The target is the UPF0260 protein HYPMC_2406, from Pseudomonadota.

Target sequence: MLDGNDPPFWRTKTLEEMSPDEWEALCDGCGRCCLVKLEDEDTAQIYLTRLSCSMLDVRTCRCKDYPNRFEKMPDCLAIDIPRARELSWLPKSCAYRIVGEGGDLPWWHPLVSGTAETVHQAGISVRSFAMSERRVKQENYWKYIIPDLPDEAAEPPRPSRSGKGRKAAKSGK

Starting minibinder sequence: SEEMERIIAVVDAILSEAVARGEIMPAERYVPPPSIMRRILAELRRRGVSERDVERAIEIDMQRRIRRSIGGVVIQ

Predicted starting complex, target first:
């Protein structure tokens, strides 16, 4: 939360100008980047699944051991500025994409609302549908492809940060 | 086996054609709606294929076409 009339860092800085703490704070905690991705060998199209990295806590949508993520998950990929702009599977709701394109953070972002719960209440996070990849054999991952994900909250802003929010319209089928 | 390969080819043709005609979205090729599943079953039943072999062919087709994407999981 910013104090007084100071404009927030995401409105005054480019991604390149952000400190490491500001960079990490920009993440909305949606968990979508931790979903397992599959590629069609014939078309090269990338599909998201409802399966999450085994290190993701599905209830909080945060990594269970973020400091050691690269050691424990060697395939873990850090988001940097080129990736924030170029990865096709990074959701349009991702704060790095929004701010990198000159936009402003939505009402449900924790930096705006003051609480980590609003990203879940708005239906943006994977909390409502993700399950750990640990529960599924890799040969069956195709069964968990999801046709679409909501790109933004379905709902109007609330008058305050009371924690009550509207969930987004459903997932696709 | 050669018979299973023929069954897989029918499955692939029906799914790929449904995508090409815009009847289903590309991702729905992997999560076909009931109407498409009924079409696959009806066609292969007409050819004398058991429902069990149809289900196996579908699994093989899907497994062959899809791979885990390089780059794995991204955690911020």

All structures and outcomes described here were predicted by computation, and none was measured in an experiment.

## Step 1: positions 63 and 66

With lysine in place of the binder's Gln63 and valine in place of Ile66, the modelled interface improved. Helical Gln63 had hydrogen-bonded to the backbone of target Glu139; lysine formed a salt bridge with that residue, a plausible source of the gain. On the adjoining strand, the smaller Val66 kept target Leu38 and Glu39 but gave up Asp40, Tyr47 and Ile145. Both changes were carried forward.

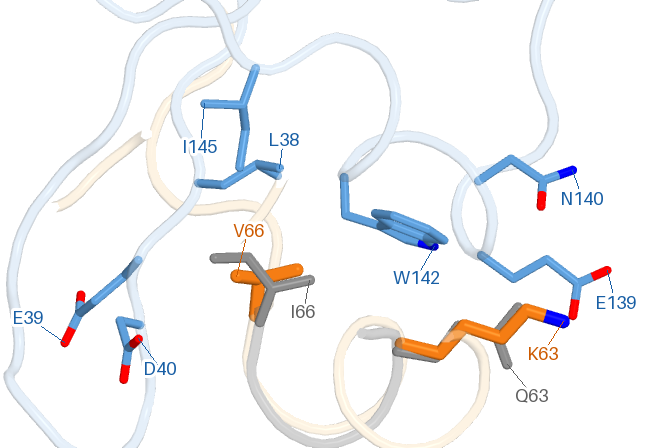
Lysine in place of Gln63 and valine in place of Ile66, with old side chains gray, new ones orange and target residues, including Leu38, Glu39 and Glu139, blue. These views use one predicted model apiece and draw its polar contacts as dashes; a bond that most other predictions lack is treated as absent in the text.

## Step 2: positions 73, 74 and 75

Arginine in place of Val73, with alanine in place of both Val74 and Ile75, scored above the best design so far. Arg73 hydrogen-bonded to the backbone of target Cys61, despite the like charge of Arg62 nearby, and took over the backbone pairing with Leu77 and Ile79 from binder position 74. Ala74 settled against target Trp23, Ile79 and Tyr96, where Ile75 had been, while Ala75 retained Glu24 and Cys27. The tail appeared to have shifted register, perhaps helped by the smaller side chains. All three changes stayed.

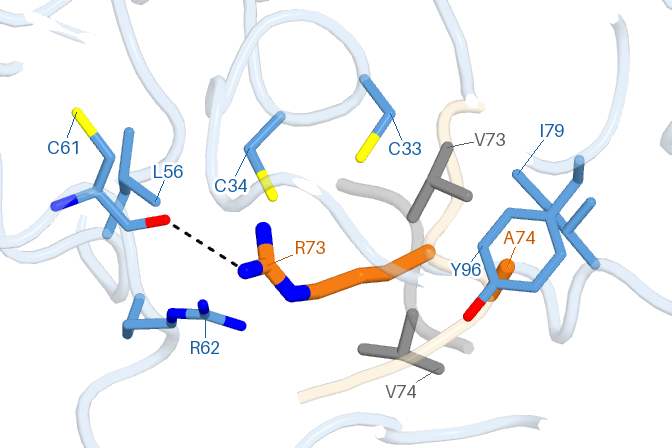
Arginine in place of Val73 and alanine in place of Val74, near target Cys61, Arg62, Ile79 and Tyr96.

## Step 3: positions 62 and 63

Leucine in place of Met62 and tyrosine in place of Lys63 gave a far poorer predicted binder. Both original helix residues had rested against target Trp142, and Lys63 had paired with Glu139, a salt bridge tyrosine cannot make. The new complex could not be modelled reliably, so no new contacts could explain the loss.

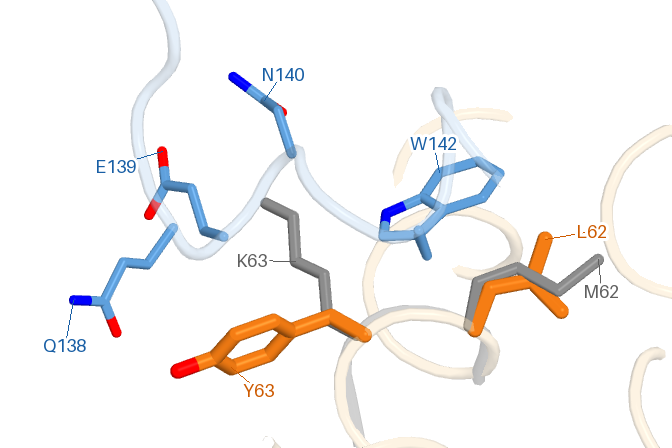
Leucine in place of Met62 and tyrosine in place of Lys63, near target Glu139 and Trp142.

## Step 4: positions 63 and 75

Restoring glutamine in place of Lys63 and isoleucine in place of Ala75 was expected to reduce affinity. Gln63 still touched target Glu139, but without a salt bridge. Ile75 left target Glu24 and Cys27 for Tyr66 and Leu77, and its neighbours' backbone hydrogen bonds to target Trp23 and Glu24 disappeared. Either the missing charge or the displaced tail could have been responsible.

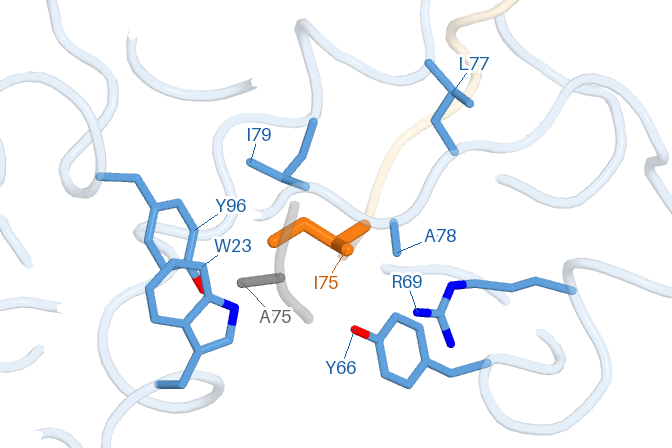
Isoleucine in place of Ala75, near target Tyr66 and Leu77, with the old binder overlaid on the new pose.

## Step 5: positions 31, 64 and 65

The modelled interface deteriorated with threonine in place of Val31, glutamine in place of Arg64 and asparagine in place of Arg65. Positions 31 and 64 only grazed the target, before and after. Asn65 kept the backbone hydrogen bond to target Glu41 but lost arginine's salt bridges with Asp40 and Asp42. Removing positive charge from this acidic loop seemed the likeliest cause.

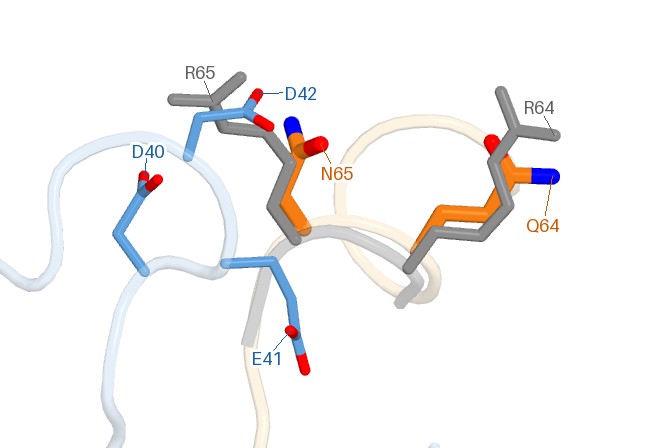
Glutamine in place of Arg64 and asparagine in place of Arg65, beside target Asp40, Glu41 and Asp42.

## Step 6: positions 67, 73 and 74

A design with glutamate in place of Arg67, asparagine in place of Arg73 and leucine in place of Ala74 scored below the best design so far. Glu67 preserved the strand's backbone pairing but replaced salt bridges to target Glu39 and Glu41 with probable repulsion from Glu41. Asn73 lost the hydrogen bonds to target Cys61 and Ile79. Leu74 reached target Leu90 but let go of Trp23.

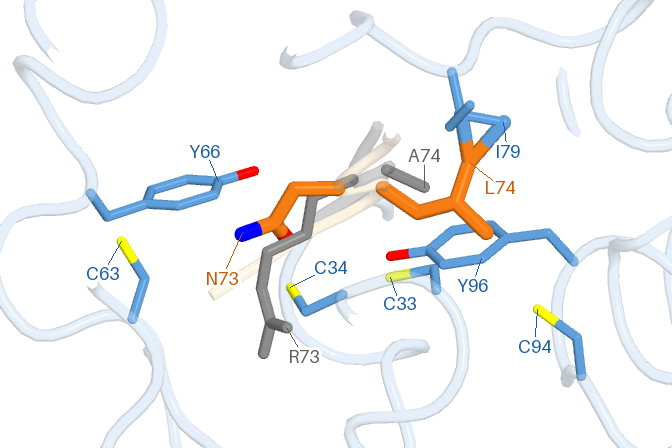
Asparagine in place of Arg73 and leucine in place of Ala74, near target Cys34, Tyr66, Ile79 and Tyr96.

## Step 7: positions 70 and 75

Valine in place of Ile70 and methionine in place of Ala75 made a poorer predicted binder. The shorter Val70 lost target Leu77 and found no lasting partner. Met75, like isoleucine in step 4, lay against target Tyr66 instead of Glu24 and Cys27. Backbone pairing with target Leu77 and Ile79 also suffered, suggesting a less securely seated tail.

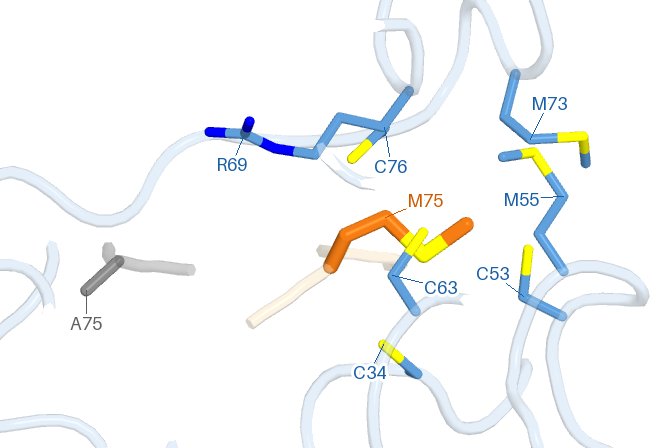
Methionine in place of Ala75, near target Cys63, Arg69 and Cys76, with the old binder overlaid on the new pose.

## Step 8: positions 72 and 73

With leucine in place of Gly72 and isoleucine in place of Arg73, the design was expected to be a weaker binder. Glycine had only skimmed the target, whereas Leu72 met Cys34 and Cys53. Ile73 lay among target Cys33, Leu77, Ile79 and Trp89, as the original valine had, without arginine's hydrogen bond to Cys61. The new hydrophobic contacts apparently did not compensate for rearranging the strand's backbone pairing.

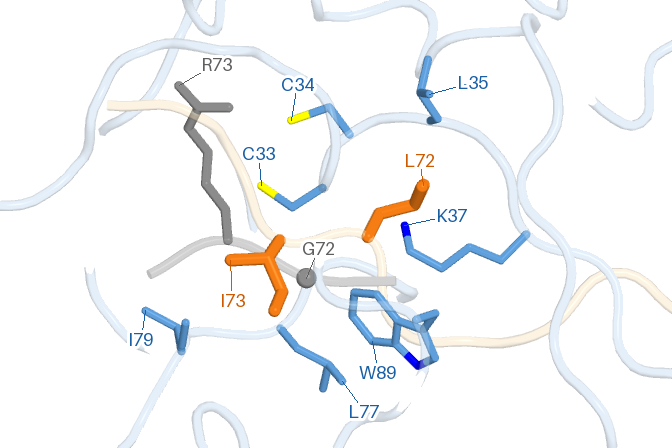
Leucine in place of Gly72 and isoleucine in place of Arg73, near target Cys33, Cys34, Leu77 and Trp89.

## Step 9: positions 73 and 76

The modelled interface deteriorated with lysine in place of Arg73 and leucine in place of Gln76. Lys73 retained only backbone pairing with target Leu77, and the terminal Leu76 lost its hold on target Glu24 and Tyr66. Because lysine preserved the charge, arginine's contribution may have lain in its reach and hydrogen-bonding group, although the second change clouded that reading.

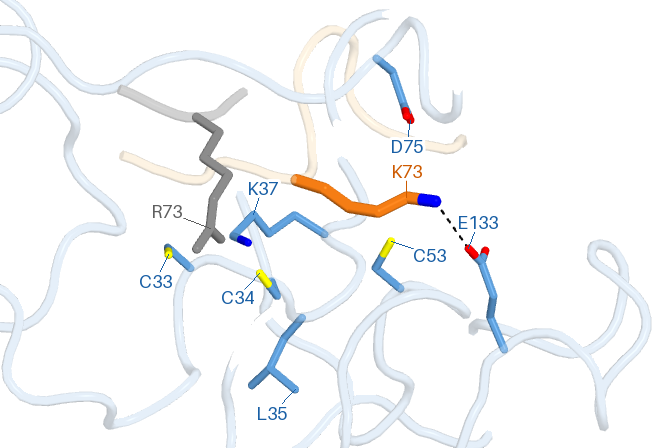
Lysine in place of Arg73, near target Cys33, Cys34 and Asp75, with the old binder overlaid on the new pose.

## Step 10: positions 31 and 69

Glutamine in place of Val31 and valine in place of Ser69 were together expected to enhance affinity. Val31 had merely brushed target Ile145; the longer, polar glutamine hydrogen-bonded to the backbone of Lys143 and Ile145, which threonine had not managed. Val69 kept serine's backbone pairing with target Lys37 and added contact with Glu39, and valine generally suits an extended backbone. Both changes entered the best design so far.

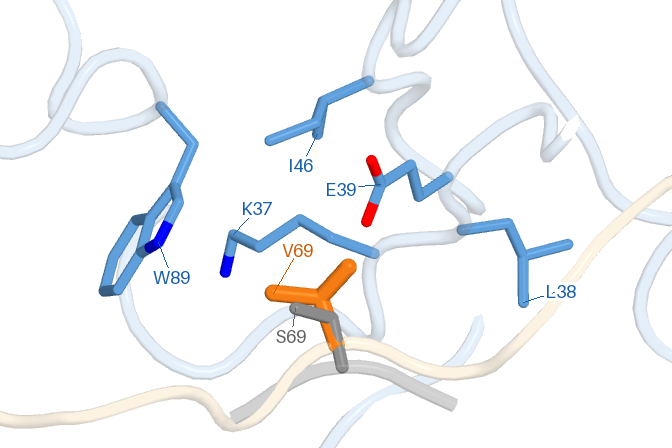
Valine in place of Ser69, beside target Lys37, Leu38 and Glu39.

## Step 11: positions 26 and 70

Alanine in place of Pro26 and leucine in place of Ile70 left the modelled interface about as good as before. Ala26 sat against target Tyr47 as proline had. Leu70 kept target Asp75 but lost Leu77, while binder Ala74 gained contact with target Trp23. These modest exchanges seemed tolerated, but neither change was adopted.

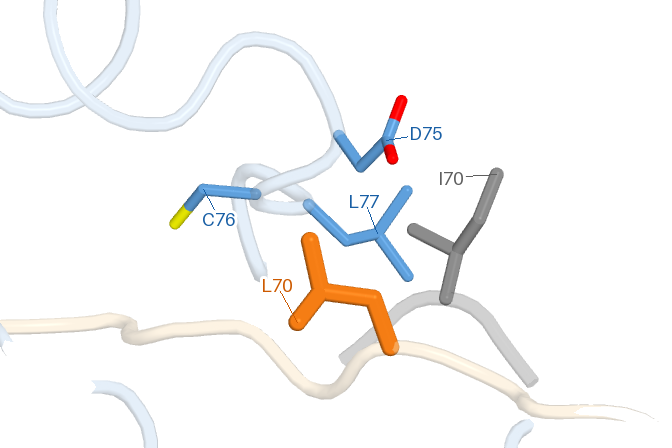
Leucine in place of Ile70, beside target Asp75, Cys76 and Leu77.

## Step 12: positions 31, 63 and 74

Valine in place of Gln31, arginine in place of Lys63 and valine in place of Ala74 scored below the best design so far. Val31 forfeited glutamine's hydrogen bonds. Arg63 touched target Glu139 but, despite its charge, formed no salt bridge. Val74 left target Ile79 and Tyr96 to pair with the backbone of Cys33, and binder Arg73 lost its bond to target Cys61. Any of these losses could have contributed.

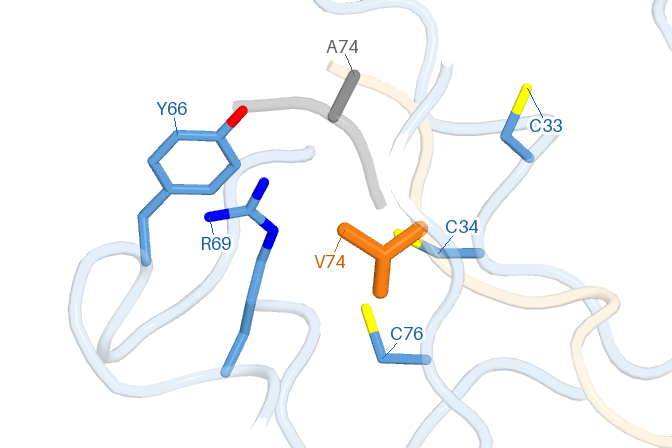
Valine in place of Ala74, near target Cys33, Cys34 and Tyr66, with the old binder overlaid on the new pose.

## Step 13: positions 62 and 63

With tryptophan in place of Met62 and methionine in place of Lys63, the modelled interface deteriorated sharply. Trp62 reached target Leu38 as well as Trp142, while the uncharged Met63 lost the salt bridge to Glu139. The binder shifted, pulling its Pro26 and Tyr30 away from target Tyr47. The bulky ring may have needed more room than the original pose allowed.

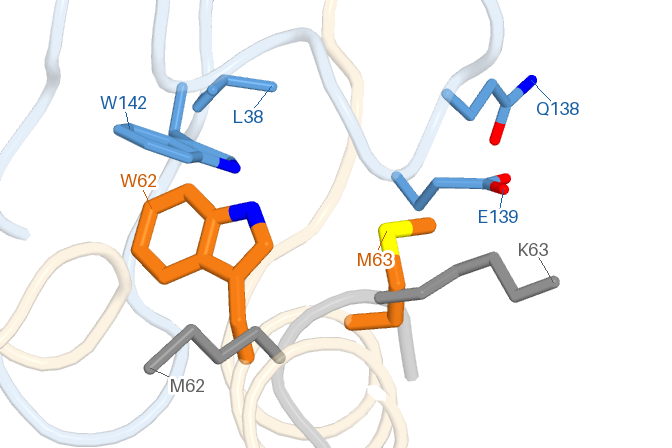
Tryptophan in place of Met62 and methionine in place of Lys63, near target Leu38, Glu139 and Trp142, with the old binder overlaid on the new pose.

## Step 14: positions 27 and 67

Threonine in place of Ala27 and phenylalanine in place of Arg67 were expected to reduce affinity greatly. Ala27 had nestled against target Tyr47, and Arg67 had formed a salt bridge with Glu41. No trustworthy pose emerged, leaving the cause uncertain, though phenylalanine, like glutamate earlier, lacked the charge to complement that acid.

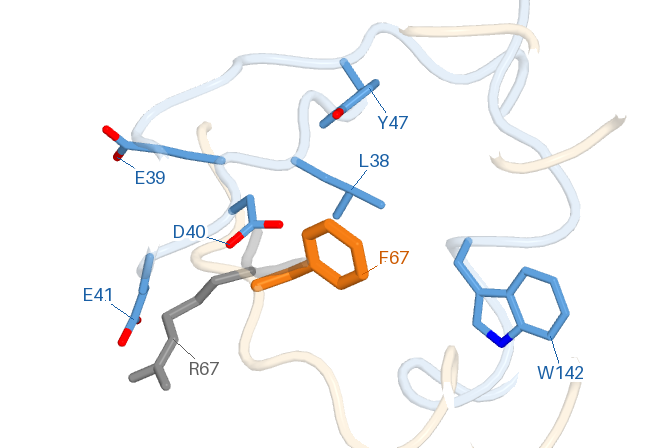
Phenylalanine in place of Arg67, beside target Glu39, Asp40 and Glu41.

## Step 15: positions 27, 30 and 66

Glutamine in place of Ala27, proline in place of Tyr30 and leucine in place of Val66 scored far below the best design so far. Gln27 hardly reached target Tyr47. Pro30 kept Tyr47 and Ile145 but lost tyrosine's hydrogen bond to target Asp40, and may have distorted the helix. Leu66 touched more of the target, including Tyr47 and Trp142, yet this did not rescue the design.

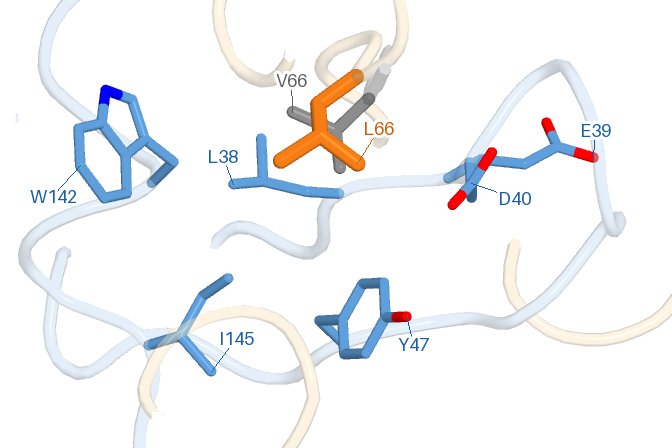
Leucine in place of Val66, among target Leu38, Asp40, Tyr47 and Trp142.

## Step 16: positions 59 and 72

Asparagine in place of Glu59 and leucine in place of Gly72 yielded a poorer predicted binder. The shorter, neutral Asn59 lost the salt bridge to target Lys143 and most contact with Trp142. Leu72 met target Leu77 and Trp89, but binder Ile70 and Gly71 lost their hold on Leu77. The same losses had occurred in step 8, suggesting that leucine disturbed this strand.

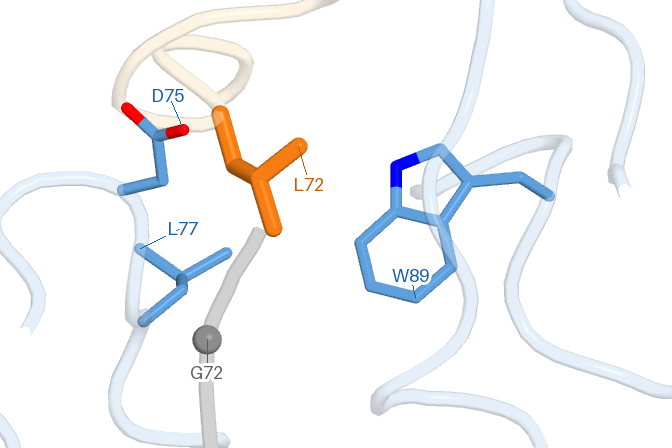
Leucine in place of Gly72, near target Asp75, Leu77 and Trp89, with the old binder overlaid on the new pose.

## The final design

The best design overall came from step 10 and also carried the changes of steps 1 and 2. It was a far better predicted binder than the start, with a confidently modelled interface.

Final sequence: SEEMERIIAVVDAILSEAVARGEIMPAERYQPPPSIMRRILAELRRRGVSERDVERAIEIDMKRRVRRVIGGRAAQ

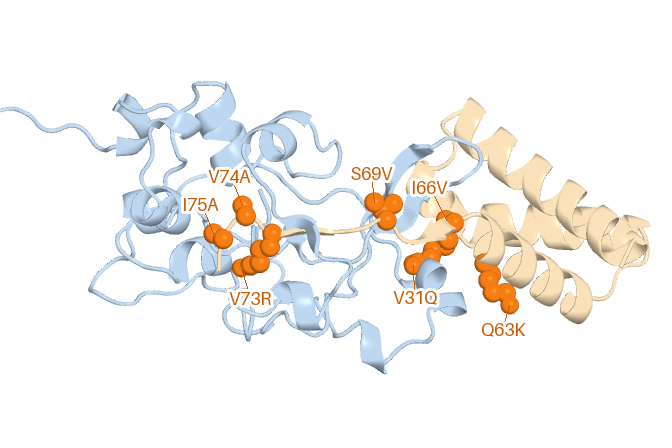
The whole final complex, with the target pale blue, the binder pale orange and side chains that differ from the start as orange spheres.

## What the predictions favored

Every step combined changes, so preferences at single positions remained inferences. The predictions favored an extended binder segment, with positions 65, 67 and 69 pairing backbone to backbone with target Glu41, Glu39 and Lys37, and positions 71 and 73 with target Leu77 and Ile79.

Complementary charges flanked this pairing: binder Arg65 and Arg67 faced the acidic target residues Asp40, Glu41 and Asp42, Lys63 met target Glu139, and Glu59 met target Lys143. Binder Arg68, never varied, bridged to target Asp75 and Glu133. Designs that removed or reversed the charge at 59, 63, 65 or 67 all scored lower.

Hydrophobic contacts favored modest size: binder Met62 against target Trp142, Ala27 against Tyr47, and valines at 66 and 69 along the target strand. Binder Tyr30, Gln31 and Arg73 supplied long side chains able to hydrogen-bond, reaching target Asp40, the backbone of Lys143 and Ile145, and the backbone of Cys61, respectively.

The tail fared best with glycine at 72 and alanines at 74 and 75. The predictions argued against added bulk there or at 27 and 62, against proline at 30, and against assuming that lysine and arginine were interchangeable at 63 or 73.